Scientist: A tryptophan on one helix of the target, a bacterial tRNA-specific adenosine deaminase, is met by both helices of this 63-residue minibinder.

The target sequence is MSFPWSISPQSDDERFMLEALKEAWKAFKADEVPVGAVLVKDNHIIARGYNQVEMLKDATAHAEMLCLTAGESALENWRLSNTTLYCTIEPCSMCAGAMLLTRISTLVWGAPDLRHGANGSWVDLFEPVHPTHSIQIRKGVLEGPCAEILKDFFQMQRDKKSSKQKGRTNGNEFPLE

The starting binder is NREIRETIQEIDDLAAALEVLDNQWYATESKEKRARIDAKYFPLAKQFIEALHRLMYLLKAAN

A model of the two together, with the target as the first chain:
Amino acid sequence: MSFPWSISPQSDDERFMLEALKEAWKAFKADEVPVGAVLVKDNHIIARGYNQVEMLKDATAHAEMLCLTAGESALENWRLSNTTLYCTIEPCSMCAGAMLLTRISTLVWGAPDLRHGANGSWVDLFEPVHPTHSIQIRKGVLEGPCAEILKDFFQMQRDKKSSKQKGRTNGNEFPLE
Amino acid sequence: NREIRETIQEIDDLAAALEVLDNQWYATESKEKRARIDAKYFPLAKQFIEALHRLMYLLKAAN
Repeated sequence: MSFPWSISPQSDDERFMLEALKEAWKAFKADEVPVGAVLVKDNHIIARGYNQVEMLKDATAHAEMLCLTAGESALENWRLSNTTLYCTIEPCSMCAGAMLLTRISTLVWGAPDLRHGANGSWVDLFEPVHPTHSIQIRKGVLEGPCAEILKDFFQMQRDKKSSKQKGRTNGNEFPLE
Repeated sequence: NREIRETIQEIDDLAAALEVLDNQWYATESKEKRARIDAKYFPLAKQFIEALHRLMYLLKAAN
């Protein structure tokens, strides 16, 4: 079986997106939806984040939000001027708003989010251009691998659900007594 | 499933190896040293991505 993608990270975008993908893998291992992000300034990663919604019991604990907050701490400034955020998935509306508020210069994302994506999937918060700040956007960097880690995660969740049902009934839905 | 667990371990090992190379890359400003590090980095990055793809196949086959 031949591998369907030509994956050779040879640009700065691909290198930094691979770093975001490694963060997504941390989320995968933590039984979190595997989304990762890195924030880059002057060709150096200054902050990283991975999805921690379940771990922190916080619906807003997205990779992008955690990464942006860490970036603000690293720069001691709520303005993240001259930075590029790499995220493995198209940002949701909350994260898109946070990117505008923090004044990042560039967004690079990997896989589209058809249900929640705010850069053209569900809604587009970057068009028309925001009246106070514009962000340069590059889409689809390592799109294949970024989409695949998500598919792997959701397949694994289905397998856990199926194995649990085969081993015993769900106590909340089908109690044995 | 042993194959799934082994593939996950392989992905972990590759991620750790890539991190070591990243640390070396940031520790130098030499273009020559960075090029030698990249020559090791990109083949491992390919293996990491291929292992993610293999994991998907194994998860589908186990279902």

How do they fit together?

Colleague: That tryptophan, target Trp25, lies against binder Ile8, Ile11, Leu52 and Leu55. The binder also reaches several charged residues and the target's N-terminal loop. Every structure and outcome here is a computer prediction, not a laboratory measurement.

Scientist: The first step is E50P. Would it be a gain or a loss for binding?

Colleague: A predicted loss. Binder Glu50, in the second helix, rests against target Phe3, and with proline the binder cannot be placed reliably. Proline lacks a backbone amide hydrogen, so it probably disturbs the helix.

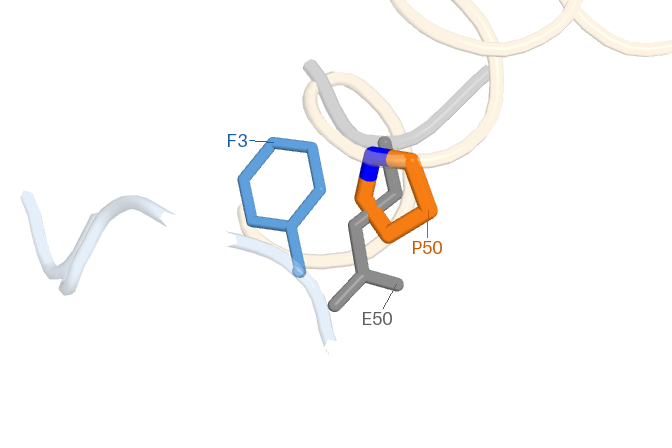
E50P is overlaid on the earlier pose, with the old side chain gray, the new one orange and target Phe3 blue. Only one of the repeated predictions is pictured each time, with dashes for its possible hydrogen bonds; the text goes by what most predictions agree on, which may be fewer bonds.

Scientist: Is E19D predicted to strengthen or weaken binding?

Colleague: To strengthen it, giving the best design so far. Binder Glu19, in the first helix, only grazes target Lys22, whereas the shorter aspartate forms a salt bridge with it. That seems to outweigh the like charge of nearby target Glu19. Binder Tyr26 also gains a hydrogen bond to the target's Ile45 backbone.

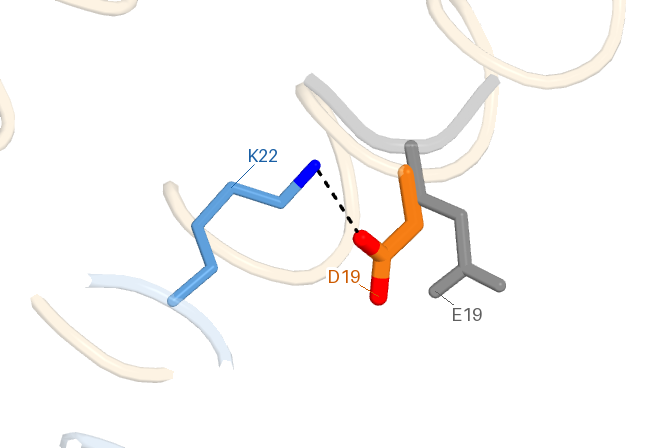
E19D is shown with target Lys22.

Scientist: Is Y41P better, worse or the same as the best design so far?

Colleague: Worse, in the prediction. Binder Tyr41 lies against target Arg15 and Leu18 and hydrogen-bonds to target Glu19. Proline keeps no lasting contact and may distort the second helix, so tyrosine stays.

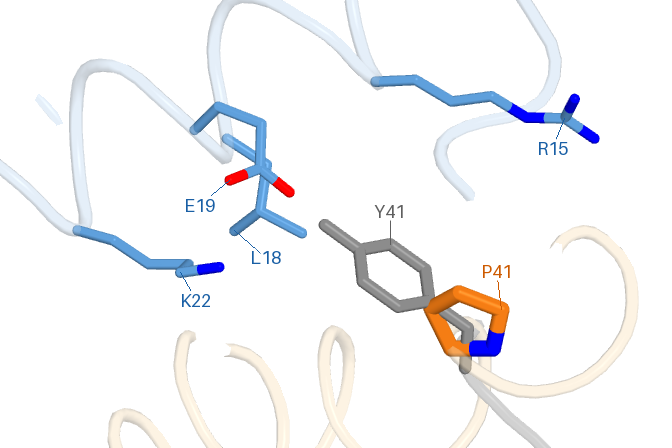
Y41P is shown with target Arg15, Leu18, Glu19 and Lys22.

Scientist: Would I49F with N63M be a gain or a loss?

Colleague: A computed loss, so neither is kept. Binder Ile49, in the second helix, touches target Leu18 and Pro145, and phenylalanine adds Phe3, Ile7, Leu21 and Leu142. The binder's last residue meets target Gln155 either way. Elsewhere, binder Tyr26 loses its hydrogen bond, and Ala45 and Leu52 lose packing. The ring may crowd its neighbours, but the two mutations cannot be separated.

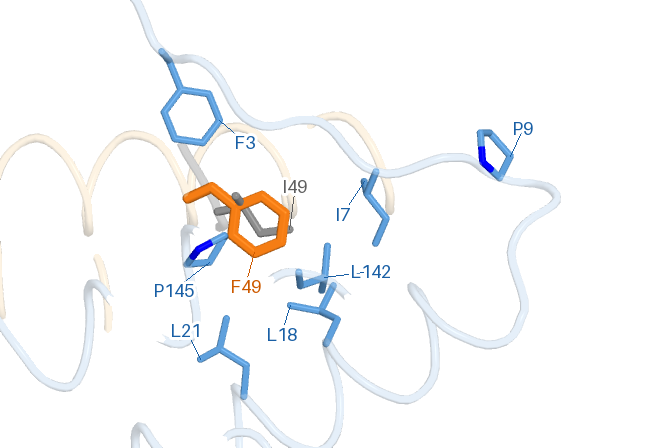
I49F is shown with target residues including Phe3, Leu18, Leu21 and Pro145.

Scientist: Is Y26Q predicted to strengthen or weaken binding?

Colleague: To strengthen it greatly, and it becomes the best design so far. In the first helix, glutamine keeps tyrosine's packing and hydrogen bond with target Ile45 but no longer leans on His44. Binder Glu29 now hydrogen-bonds to that histidine, and binder Trp25 reaches target Phe16. The slimmer side chain may let its neighbours settle closer.

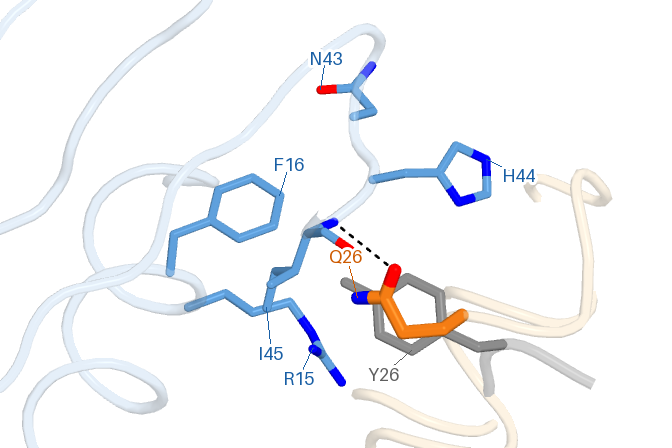
Y26Q is shown with target Arg15, Phe16, Asn43, His44 and Ile45.

Scientist: Is I49V better, worse or the same?

Colleague: About the same in predicted binding, so Ile49 stays. Valine keeps target Phe3, Trp5 and Pro145 and trades Leu18 for Ile7. This hydrophobic patch apparently tolerates a slightly smaller side chain.

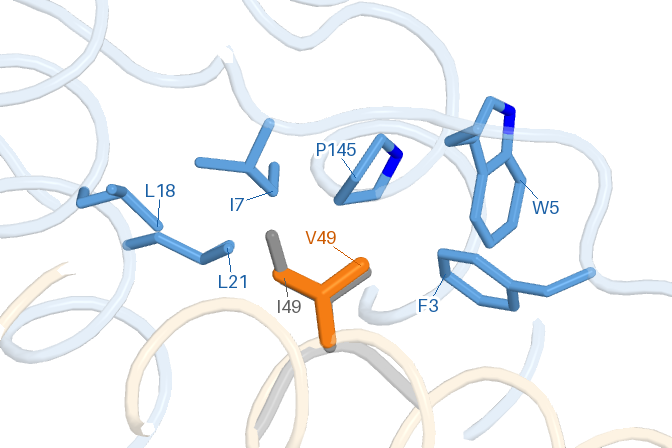
I49V is shown with target Phe3, Trp5, Ile7, Leu18, Leu21 and Pro145.

Scientist: Would D12Q with D19N be a gain or a loss?

Colleague: A large predicted loss. In the first helix, binder Asp12 pairs with target Lys29 and hydrogen-bonds to target Trp25, while binder Asp19 pairs with Lys22. With neutral amides, no dependable binding arrangement emerges. Losing the charges is a plausible cause, though either mutation could dominate. Both aspartates stay.

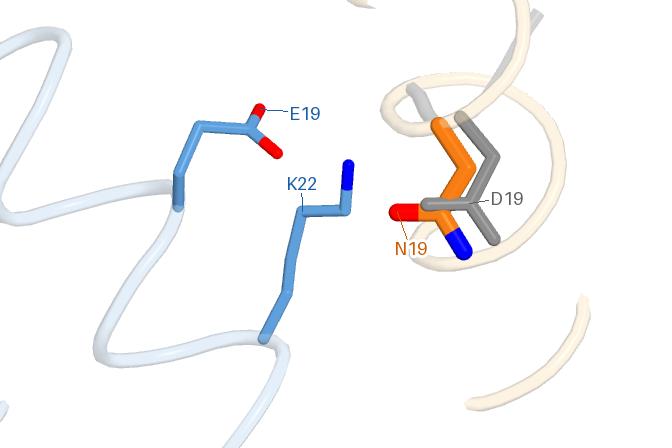
D19N is overlaid on the earlier pose beside target Glu19 and Lys22.

Scientist: Is A17K expected to strengthen or weaken binding?

Colleague: Neither; predicted binding stays about the same. At this first-helix position, neither alanine nor lysine consistently touches the target, and alanine is retained.

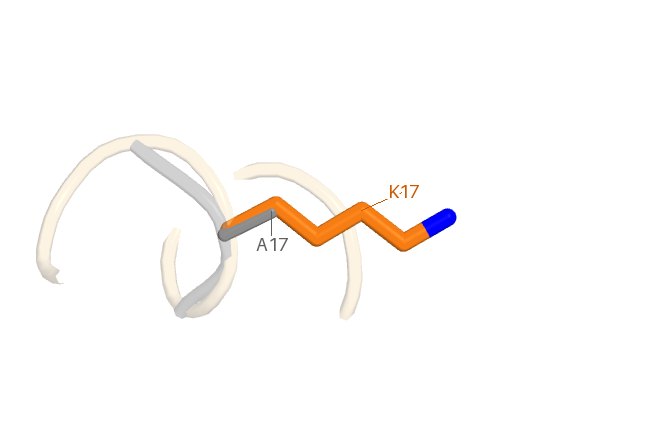
A17K is shown with no target residue close enough to draw.

Scientist: Is I11L with Q26F better, worse or the same?

Colleague: Far worse, as modelled, and both are dropped. Leucine touches target Trp25 just as isoleucine does. Phenylalanine lies against target His44 and Ile45 but cannot make glutamine's hydrogen bond, and the contacts recently gained by binder Trp25 and Glu29 disappear. That echoes tyrosine and suggests a ring fits poorly here, although I11L may contribute.

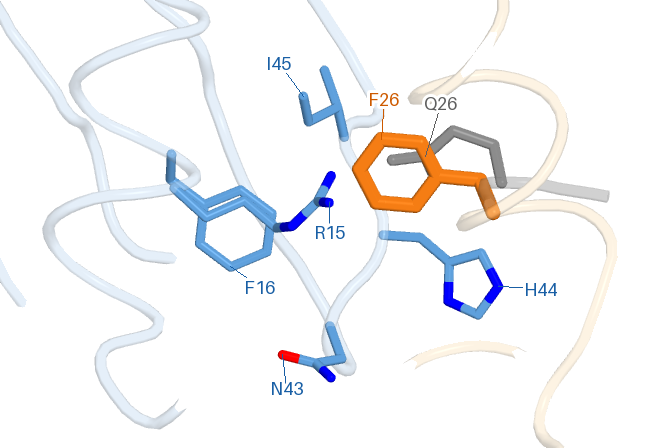
Q26F is shown with target Arg15, Phe16, Asn43, His44 and Ile45.

Scientist: Would I11W with K46Y be a gain or a loss?

Colleague: A large computed loss, so neither carries forward. Tryptophan extends binder position 11 beyond target Trp25 to Phe28 and Ile149. In the second helix, Lys46 only brushes target Ile7, while tyrosine packs against Ile7 and Phe3. Binder Met56 loses a backbone hydrogen bond to target Asp152, but the contacts do not readily explain so large a drop.

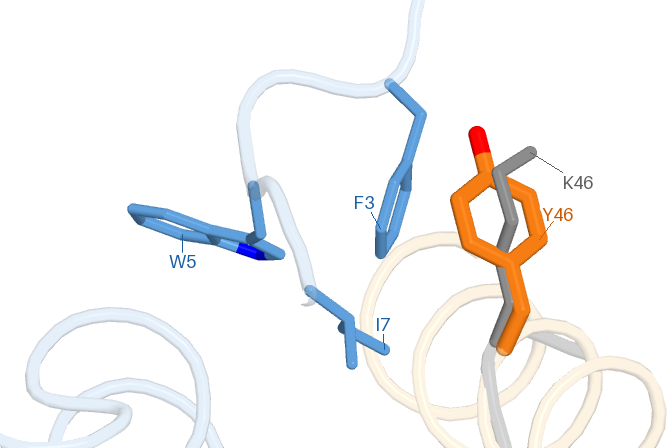
K46Y is shown with target Phe3, Trp5 and Ile7.

Scientist: Is D19W predicted to strengthen or weaken binding?

Colleague: To weaken it greatly. The salt bridge to target Lys22 gives way to a glancing contact. Since glutamate also does less well, this position seems to need both negative charge and short reach. Asp19 stays.

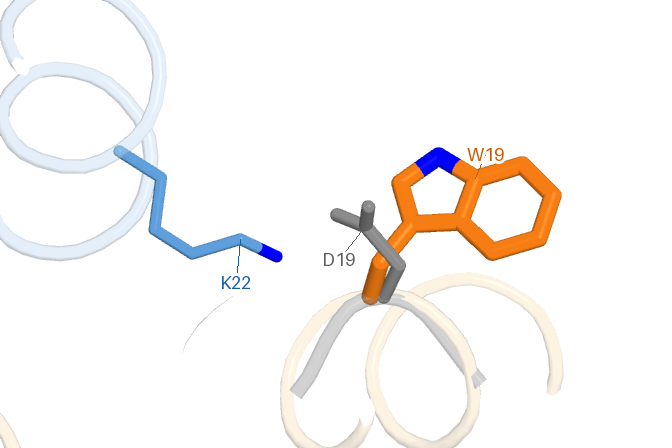
D19W is shown with target Lys22.

Scientist: Is F42P better, worse or the same?

Colleague: Far worse in the prediction, and it is set aside. Binder Phe42 sits against target Ile7, Arg15 and Leu18, whereas proline scarcely reaches Trp5. The binder shifts, and its Gln26 loses hold of target Ile45. Lost packing and a disturbed second helix probably both matter.

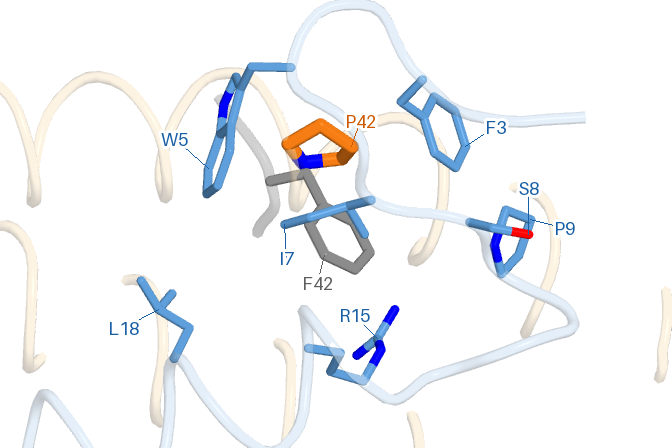
F42P is shown with target residues including Trp5, Ile7, Arg15 and Leu18.

Scientist: Would Y41M be a gain or a loss?

Colleague: A large predicted loss. Methionine keeps target Arg15 but loses Leu18 and the hydrogen bond to target Glu19, and binder Phe42 and Ile49 lose packing too. Methionine suits helices, so this points to tyrosine's ring and hydroxyl as important in themselves. Tyr41 stays.

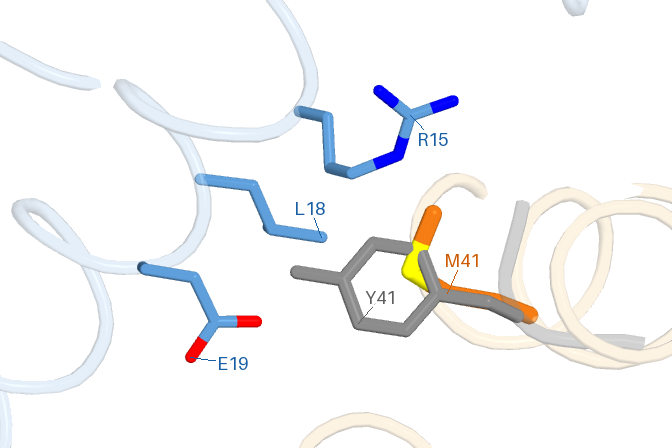
Y41M is shown with target Arg15, Leu18 and Glu19.

Scientist: Is I49L with H53Y better, worse or the same?

Colleague: About the same, as computed, so neither is adopted. Leucine keeps isoleucine's partners and adds target Ile7. One helical turn along, tyrosine gives up histidine's hydrogen bond to target Glu148 and lies against Phe3, Pro4 and Trp5. These changes may offset each other.

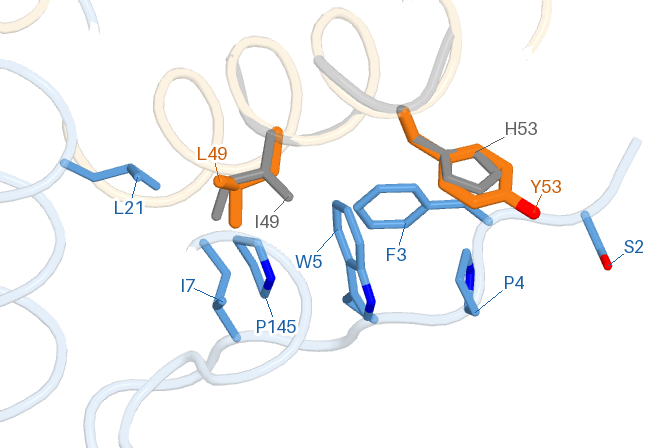
I49L and H53Y are shown with target residues including Phe3, Pro4, Trp5 and Ile7.

Scientist: Is D22I with K46Q predicted to strengthen or weaken binding?

Colleague: To strengthen it, and both join the best design so far. Binder Asp22, in the first helix, forms salt bridges with target Arg15 and Arg48 but sits near negatively charged target Glu19. Isoleucine gives up the bridges, removes that likely repulsion and packs against Arg15 and Glu19. Binder Gln46 replaces lysine's faint contact with hydrogen bonds to the target backbone at Trp5 and Ile7. Either mutation, or both, could be responsible.

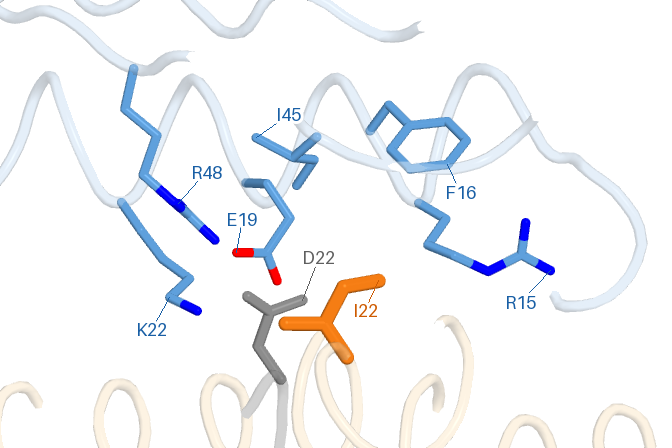
D22I is shown with target residues including Arg15, Glu19 and Arg48.

Scientist: Would K60R be a gain or a loss?

Colleague: Neither one, in the prediction, so lysine stays. Late in the second helix, binder Lys60 already pairs with target Asp152. Arginine adds a salt bridge to Glu148, perhaps too exposed to water to count for much.

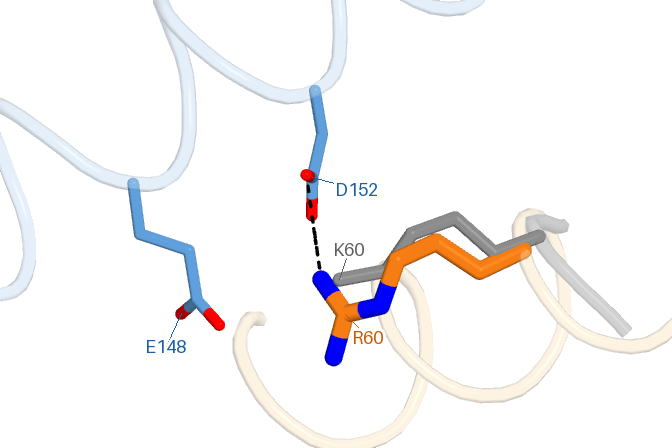
K60R is shown with target Glu148 and Asp152.

Scientist: Which design is best overall?

Colleague: The one carrying E19D, D22I, Y26Q and K46Q, predicted to bind far better than the start.

Its sequence is NREIRETIQEIDDLAAALDVLINQWQATESKEKRARIDAKYFPLAQQFIEALHRLMYLLKAAN

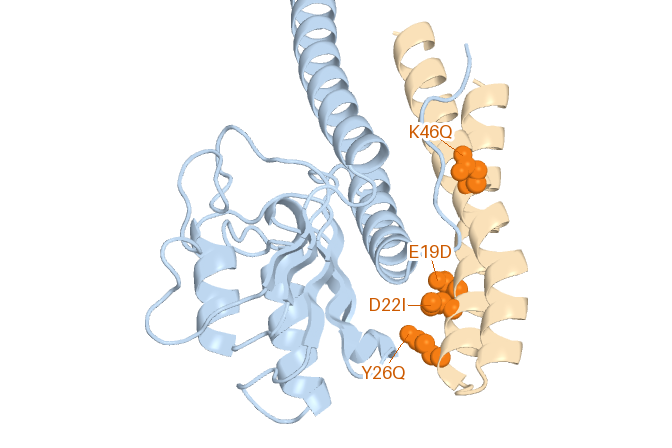
The final complex shows the target in pale blue and the binder in pale orange, with side chains that differ from the start as orange spheres.

Scientist: What does this target want from a binder?

Colleague: The predictions favor a hydrophobic face, with binder Ile8, Ile11, Phe48, Leu52 and Leu55 around target Trp25, and aspartates at binder positions 12 and 19 facing target Lys29 and Lys22. They favor binder Tyr41 and Phe42 beside target Arg15, and glutamine at 26 for the target's Ile45 backbone. Binder Ile22 and Gln46 are supported only as a pair. Position 49 suits a medium-sized aliphatic side chain, and 60 takes lysine or arginine.

They disfavor proline at binder positions 41, 42 and 50, methionine at 41, tryptophan at 19, and neutralizing both aspartates. Aromatic residues at 26 also fare poorly, as do those at 11, 46 and 49, although those last three appear only in double mutations.